Scientist: The starting design is a nanobody against the scavenger receptor cysteine-rich (SRCR) domain of a Patiria pectinifera protein.

Target: LRLAGGRTPLEGRVEVFHDGQWGTVCDDGWDLLDAKVVCTQLGNYEALSAKCCANFGQGTGPILIDGLACNGNEDLIEDCRHEGWGSHNCQHYEDAGVVCT

Nanobody: QVQLVESGGGLVQPGGSLRLSCVASGFTYIVISDNWFRQAPGKEREFVAGVSVVNGATYYADSVKGRFTVSRDDAKNTVYLQMNSLKPEDTGVYYCKRKDSVYNRVLWGQGTQVTVSS

Structure prediction before any mutation:
């Protein structure tokens, strides 16, 4: 898990590492509960906001997660429900991001 | 409850044109994006064209660039797909997909059949 394209290490496009590749998360259904899991996983940070629409720029790898539905208490983003690795109906202009604090 | 209804599909000869419409009814929230997808028999649903309301940009699959145009009419809460120079490989069910401000939720229409054959 990493953040890319932000002005600080605590903000950016959410990228996950899966099956030897870095990929992005589609913003379909992306909310603050999802952002909370990401920020917690990064270093127990708080989630300030969930960003849609490639707010931090478009990624170039595969879109690995779509329809992420975290409860907010998961330890890892991959423990949240989603459409399956690499299963999506998205384009990179829909890449999800976060702002942690 | 918001519903998306596609129309404008039909049978057309190669080289012809169709204009698809997707009308949203019911509650309307701020639209984030409107997209068109299509699905041929036995294939996965694929992206065709989209418009981001947030930044005003349009996007097209390589297979339709220069032939298809996506647009919106905000007053009618309608998204259009103008399809020109149609080919047999454009045959399929065309769906509209809307993302809105209710936690970036996705809404799908029921689809409209487009058939391109001589």
């Amino acid at each position: 898990l990493r953040l890319a394209g932000g002005r600080t290490p605590l903000e950016g496009r959410v990228e996950v590492f899966h099956d030897g590749q870095w990929g992005t998360v589609c913003d379909d259904g992306w909310d603050l509960l999802d952002a909370k899991v990401v920020c917690t996983q990064l270093g127990n940070y708080e989630a300030l906001s969930a960003k849609c629409c490639a707010n931090f720029g478009q990624g170039t790898g595969p879109i690995l997660i779509d329809g992420l539905a975290c409860n907010g208490n998961e330890d890892l983003i991959e423990d949240c429900r989603h459409e399956g690795w690499g299963s999506h109906n998205c384009q990179h202009y829909e890449d999800a991001g976060v702002v942690c604090t | 409850q918001v519903q998306l209804v596609e129309s404008g599909g039909g049978l057309v000869q190669p080289g012809g044109s169709l204009r698809l419409s997707c009308v949203a009814s019911g509650f309307t929230y701020i639209v984030i994006s409107d997209n068109w997808f299509r699905q041929a028999p036995g294939k996965e649903r694929e992206f065709v064209a989209g418009v981001s309301v947030v930044n005003g940009a349009t996007y097209y699959a390589d297979s339709v660039k220069g032939r298809f145009t996506v647009s919106r009419d905000d007053a009618k809460n309608t998204v259009y797909l103008q399809m020109n120079s149609l080919k047999p490989e454009d045959t399929g069910v065309y769906y509209c997909k809307r993302k809105d401000s209710v936690y970036n939720r996705v809404l799908w229409g029921q689809g409209t059949q487009v058939t391109v054959s001589s």

Numbering runs sequentially along each chain. How does it sit?

Colleague: Its CDR3 lysines, Lys97 and Lys99, form salt bridges with the target's acidic patch of Asp27, Asp28 and Glu94. Binder Asn35, Ser52 and Tyr59 meet target Tyr93, while framework residues rest against target Asn89 and Gln91. All structures and binding changes here are computed, not measured.

Scientist: Is the binder mutation Val106 to Ser bad news for binding?

Colleague: Yes, predicted binding is far worse. Val106 packs against target Asp28, and serine may be too small to replace it. No reliable pose emerges.

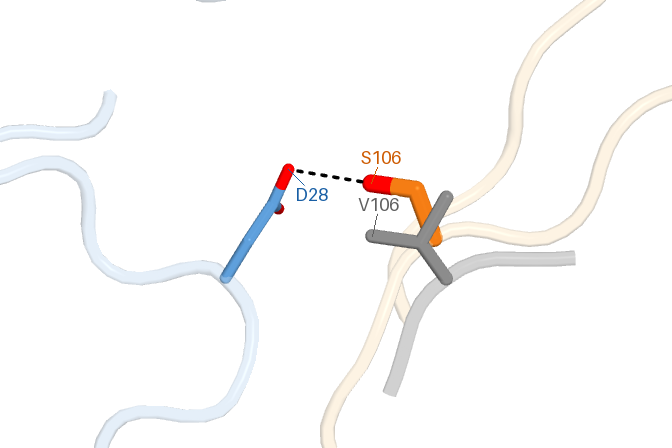
Val106 to Ser near target Asp28, with the old side chain gray, the new one orange and target residues blue. In every panel, a dashed line is a polar contact in that particular model; the text goes by what most predictions agree on, which may be fewer bonds.

Scientist: What happens with Ser33 to Leu and Tyr59 to Phe?

Colleague: Binding probably deteriorates sharply, with no trustworthy pose. Ser33 grazes target Tyr93 and Tyr59 packs against it. Either leucine's bulk or the lost tyrosine hydroxyl could be responsible.

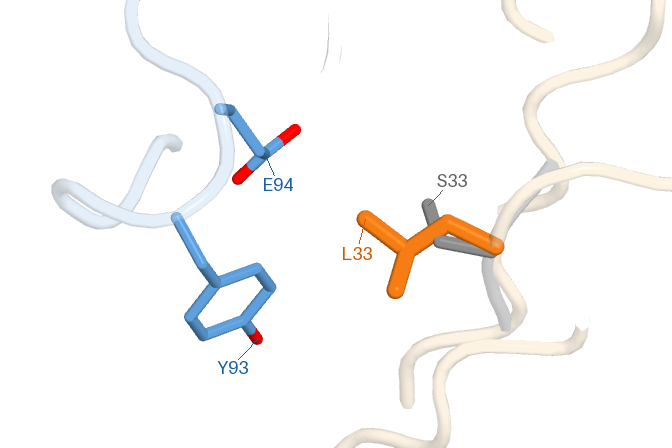
Ser33 to Leu near target Tyr93 and Glu94.

Scientist: Is Tyr103 to Asn better, worse or a tie?

Colleague: Better, by prediction, so it carries forward. Both side chains touch target Asp31, but binder Asn55 gains a hydrogen bond to target Cys53's backbone. Perhaps the smaller, polar residue lets the nanobody settle differently.

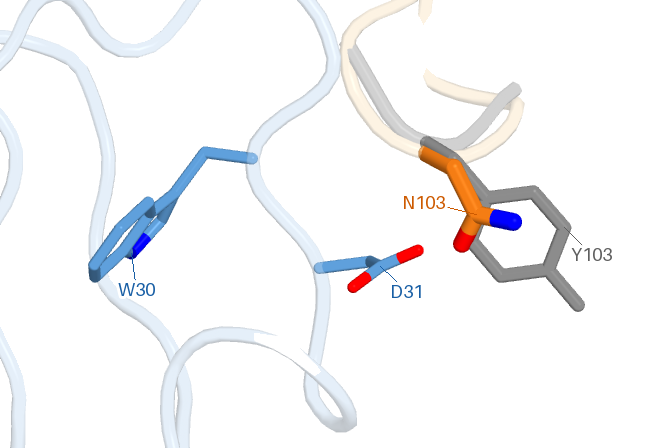
Tyr103 to Asn near target Trp30 and Asp31.

Scientist: Does Asn104 to Ile improve, impair or maintain binding?

Colleague: It likely impairs it greatly against the best design so far, leaving the pose uncertain. Asn104 hydrogen-bonds to the backbone of target Gly29 and Trp30. Isoleucine branches close to its own backbone, which may disturb that approach.

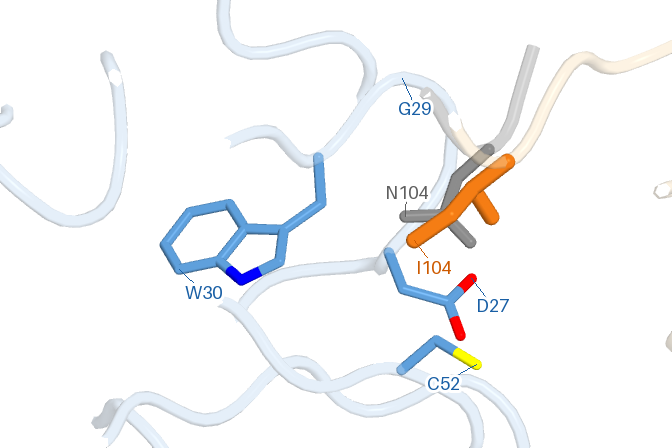
Asn104 to Ile near target Gly29 and Trp30.

Scientist: Do Asn35 to Val and Arg105 to Thr hurt or help?

Colleague: They're predicted to hurt badly, and the pose is unresolved. Valine can't make Asn35's hydrogen bond to target Tyr93, while Arg105 only skims target Gly29. I suspect the lost bond, though neither mutation is isolated.

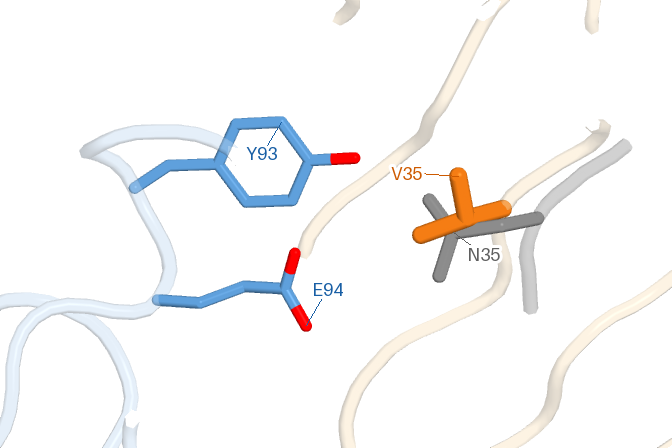
Asn35 to Val near target Tyr93 and Glu94.

Scientist: Do Ile32 to Ala and Asn55 to Leu weaken or strengthen the grip?

Colleague: They weaken the modelled grip greatly, with no clear placement. Alanine has less to pack against target Cys52, and leucine's side chain can't hydrogen-bond to target Cys53's backbone. Either could matter.

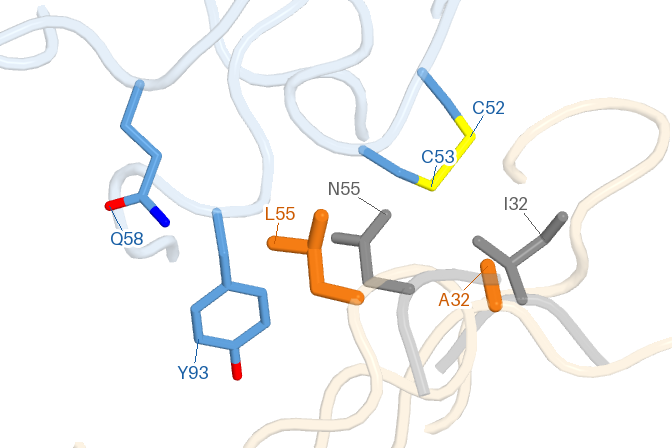
Ile32 to Ala and Asn55 to Leu near target Cys52 and Cys53.

Scientist: Are Gly50 to Arg and Arg105 to Tyr bad news?

Colleague: Yes, very bad in the prediction, which finds no dependable pose. Gly50 lies just beside target Tyr93, where arginine may not fit, though replacing Arg105 near target Gly29 could contribute.

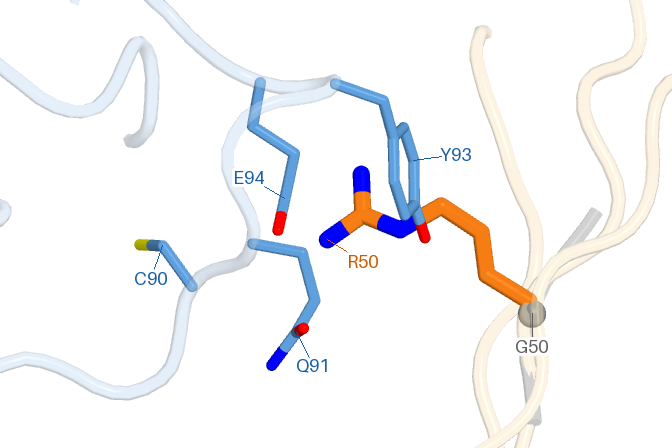
Gly50 to Arg, laid onto the earlier pose, near target Gln91 and Tyr93.

Scientist: What happens with Tyr59 to Met and Lys99 to Asp?

Colleague: Binding probably falls steeply, and no convincing pose remains. Lys99 pairs with target Asp27, Asp28 and Glu94, which should repel aspartate. Methionine also removes a ring lying against target Tyr93, so both mutations are suspects.

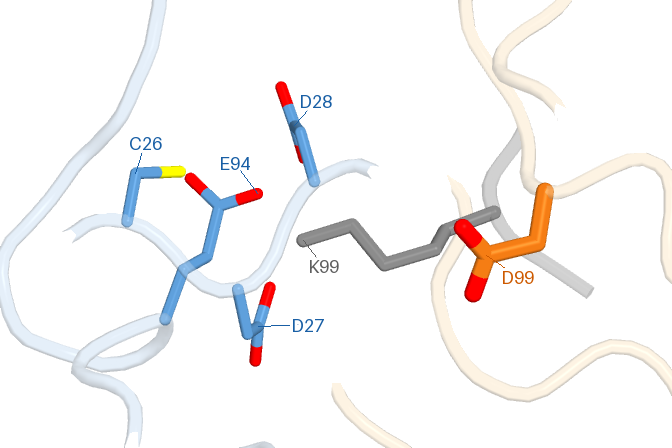
Lys99 to Asp, laid onto the earlier pose, near target Asp27, Asp28 and Glu94.

Scientist: Better, worse or a tie for Ser52 to Thr with Asn55 to Asp?

Colleague: Far worse, as computed. Thr52 only brushes target Tyr93, where serine packs. Asp55 loses the hydrogen bond to target Cys53, and binder Val54 loses its packing there too, suggesting CDR2 loosens.

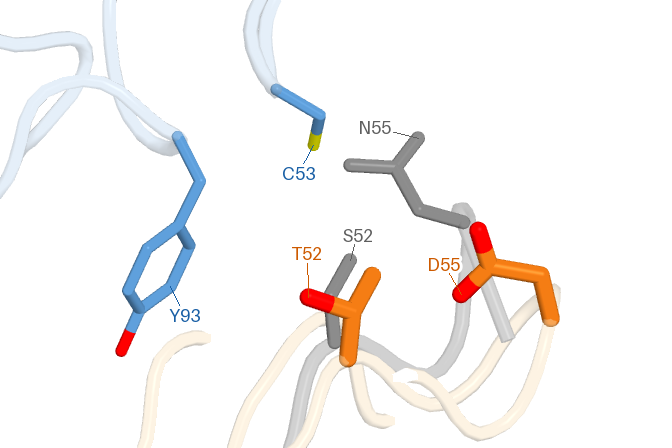
Ser52 to Thr and Asn55 to Asp near target Cys53 and Tyr93.

Scientist: What's your estimate for Ser33 to Val with Asn104 to Tyr?

Colleague: They likely improve binding, giving a new best design so far. Val33 packs against target Tyr93 and Glu94, where serine hardly makes contact. Tyr104 keeps the backbone bond to target Gly29, packs against Trp30 and Cys52, and hydrogen-bonds to Ala50's backbone instead of Trp30's. Binder Asn35 gains a bond to target Glu94, and binder Phe47 reaches target Tyr93 as Ser52 lets go. The mutations' shares can't be separated.

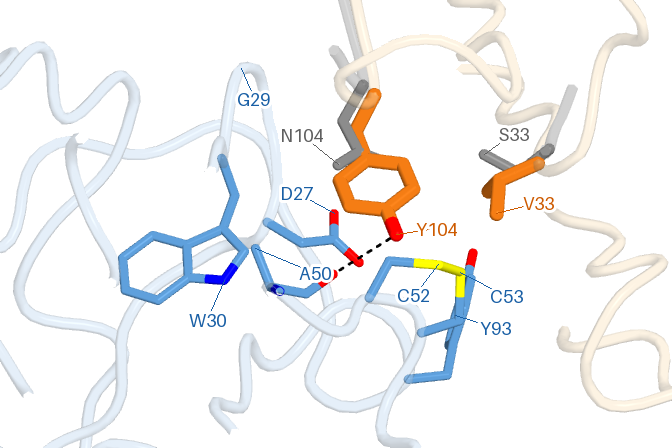
Ser33 to Val and Asn104 to Tyr near target Gly29, Trp30, Ala50 and Tyr93.

Scientist: Does Asn35 to Met hurt or help?

Colleague: It's expected to hurt severely, with no settled pose. Asn35 now hydrogen-bonds to target Tyr93 and Glu94, which a longer, nonpolar methionine presumably can't reproduce.

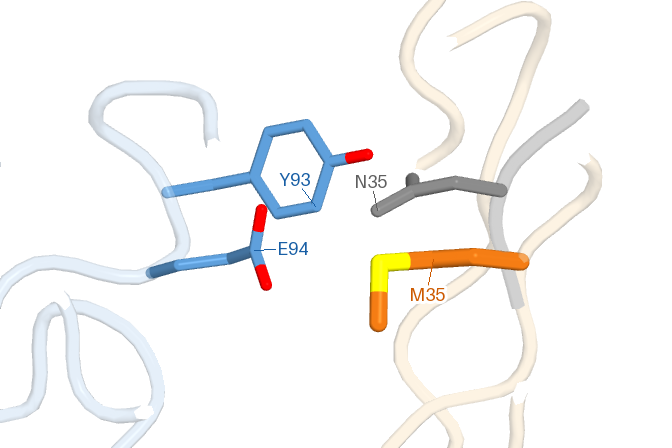
Asn35 to Met near target Tyr93 and Glu94.

Scientist: How do Val33 to Leu and Gly50 to Leu affect the grip?

Colleague: The predicted grip is much weaker and the pose doubtful. Both positions border target Tyr93, so larger side chains may crowd it.

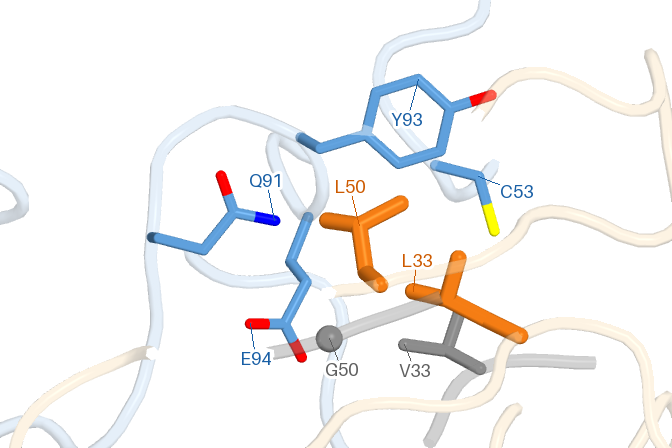
Val33 to Leu and Gly50 to Leu near target Tyr93 and Glu94.

Scientist: Is Val33 to Ala bad news?

Colleague: Yes, modelled binding drops a long way. Valine packs against target Tyr93 and Glu94, whereas alanine keeps no lasting contact. This mutation comes alone, so valine's extra bulk appears to matter.

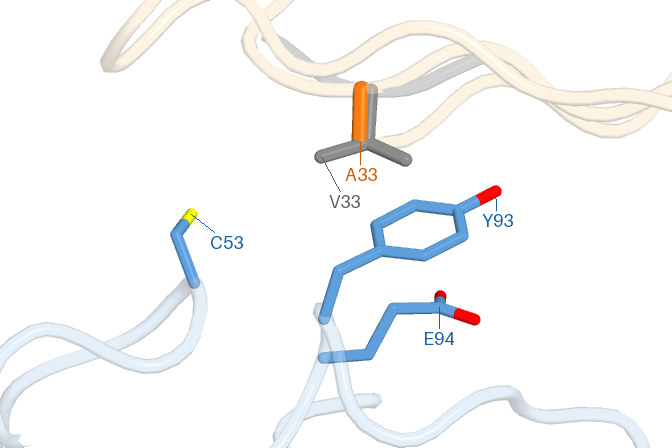
Val33 to Ala near target Tyr93 and Glu94.

Scientist: What happens with Lys99 to Pro and Val106 to Arg?

Colleague: Binding probably deteriorates badly, without a credible pose. Proline gives up the salt bridges to the target's acidic patch and may distort CDR3. Arginine replaces the valine against target Asp28, and its charge apparently doesn't compensate.

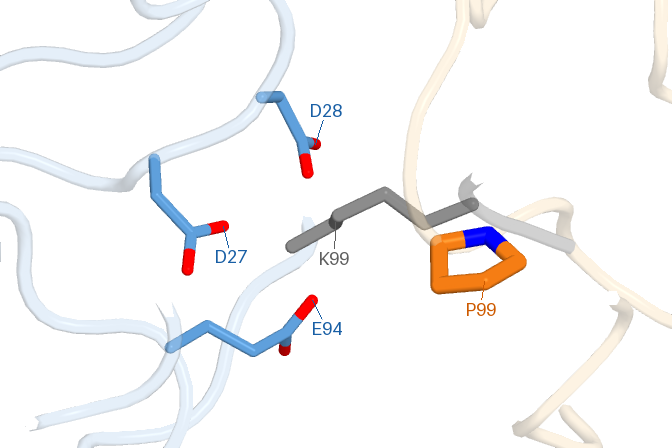
Lys99 to Pro, laid onto the earlier pose, near target Asp27, Asp28 and Glu94.

Scientist: Better, worse or a tie for Ile32 to Leu with Ala57 to Lys?

Colleague: Predicted better, and both carry forward. By now Ile32 only grazes target Cys52 and Cys53, whereas leucine packs against Cys53. That may explain the gain, though position 57 could contribute despite having no persistent target contact before or after.

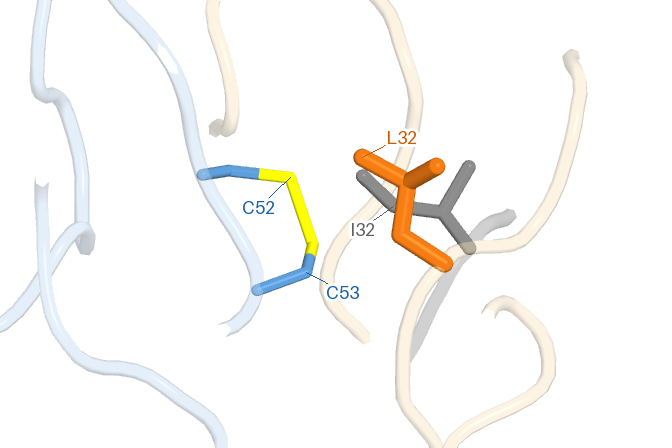
Ile32 to Leu near target Cys52 and Cys53.

Scientist: Does Asn103 to Leu improve, impair or maintain binding?

Colleague: It likely impairs it greatly. Both residues lightly touch target Gly29 and Trp30, and leucine also brushes Asp31. Those contacts don't explain the drop.

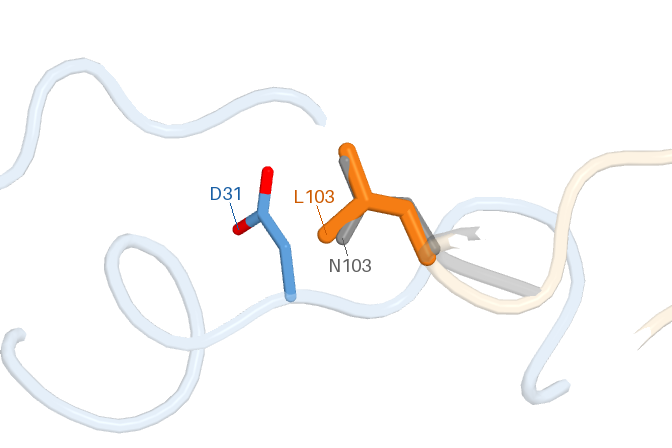
Asn103 to Leu near target Asp31.

Scientist: Which design is best overall?

Colleague: The one carrying Leu32, Val33, Lys57, Asn103 and Tyr104. Its predicted binding is far better than the start's, and its interface is modelled with confidence.

Final design: QVQLVESGGGLVQPGGSLRLSCVASGFTYIVLVDNWFRQAPGKEREFVAGVSVVNGKTYYADSVKGRFTVSRDDAKNTVYLQMNSLKPEDTGVYYCKRKDSVNYRVLWGQGTQVTVSS

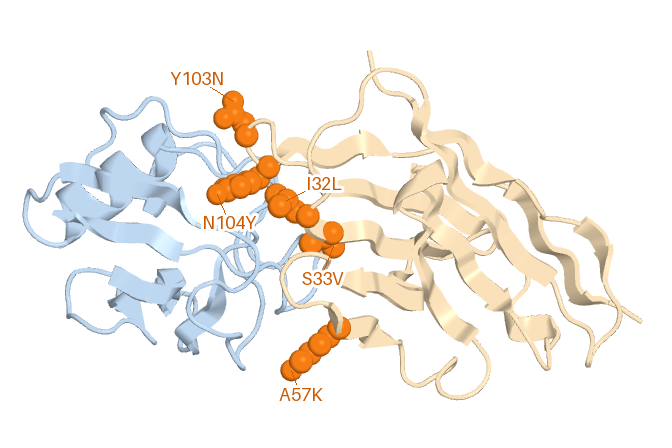
The final complex, target pale blue and binder pale orange, with side chains that differ from the start as orange spheres.

Scientist: So what does this target want from a binder?

Colleague: The predictions favor lysines at binder positions 97 and 99 facing the target's acidic patch, with Val106 against target Asp28. Around target Tyr93 and Glu94, they favor a snug valine at 33, a hydrogen-bonding asparagine at 35, glycine at 50 and tyrosine at 59. Binder Tyr104 spans target Gly29, Trp30 and Ala50 through Cys52, while binder Leu32 and Val54 offer nonpolar packing to target Cys53. The framework's Phe37, Phe47 and Trp108 cover target Asn89 and Gln91, though they, like Lys97, are never varied.

At the binder's single positions, the predictions argue against alanine at 33, methionine at 35, tyrosine or leucine in place of Asn103, isoleucine at 104 and serine at 106. Less certainly, since these mutations come in pairs, they suggest avoiding bulk beside target Tyr93 and keeping both binder Asn55 and the positive charge at 99.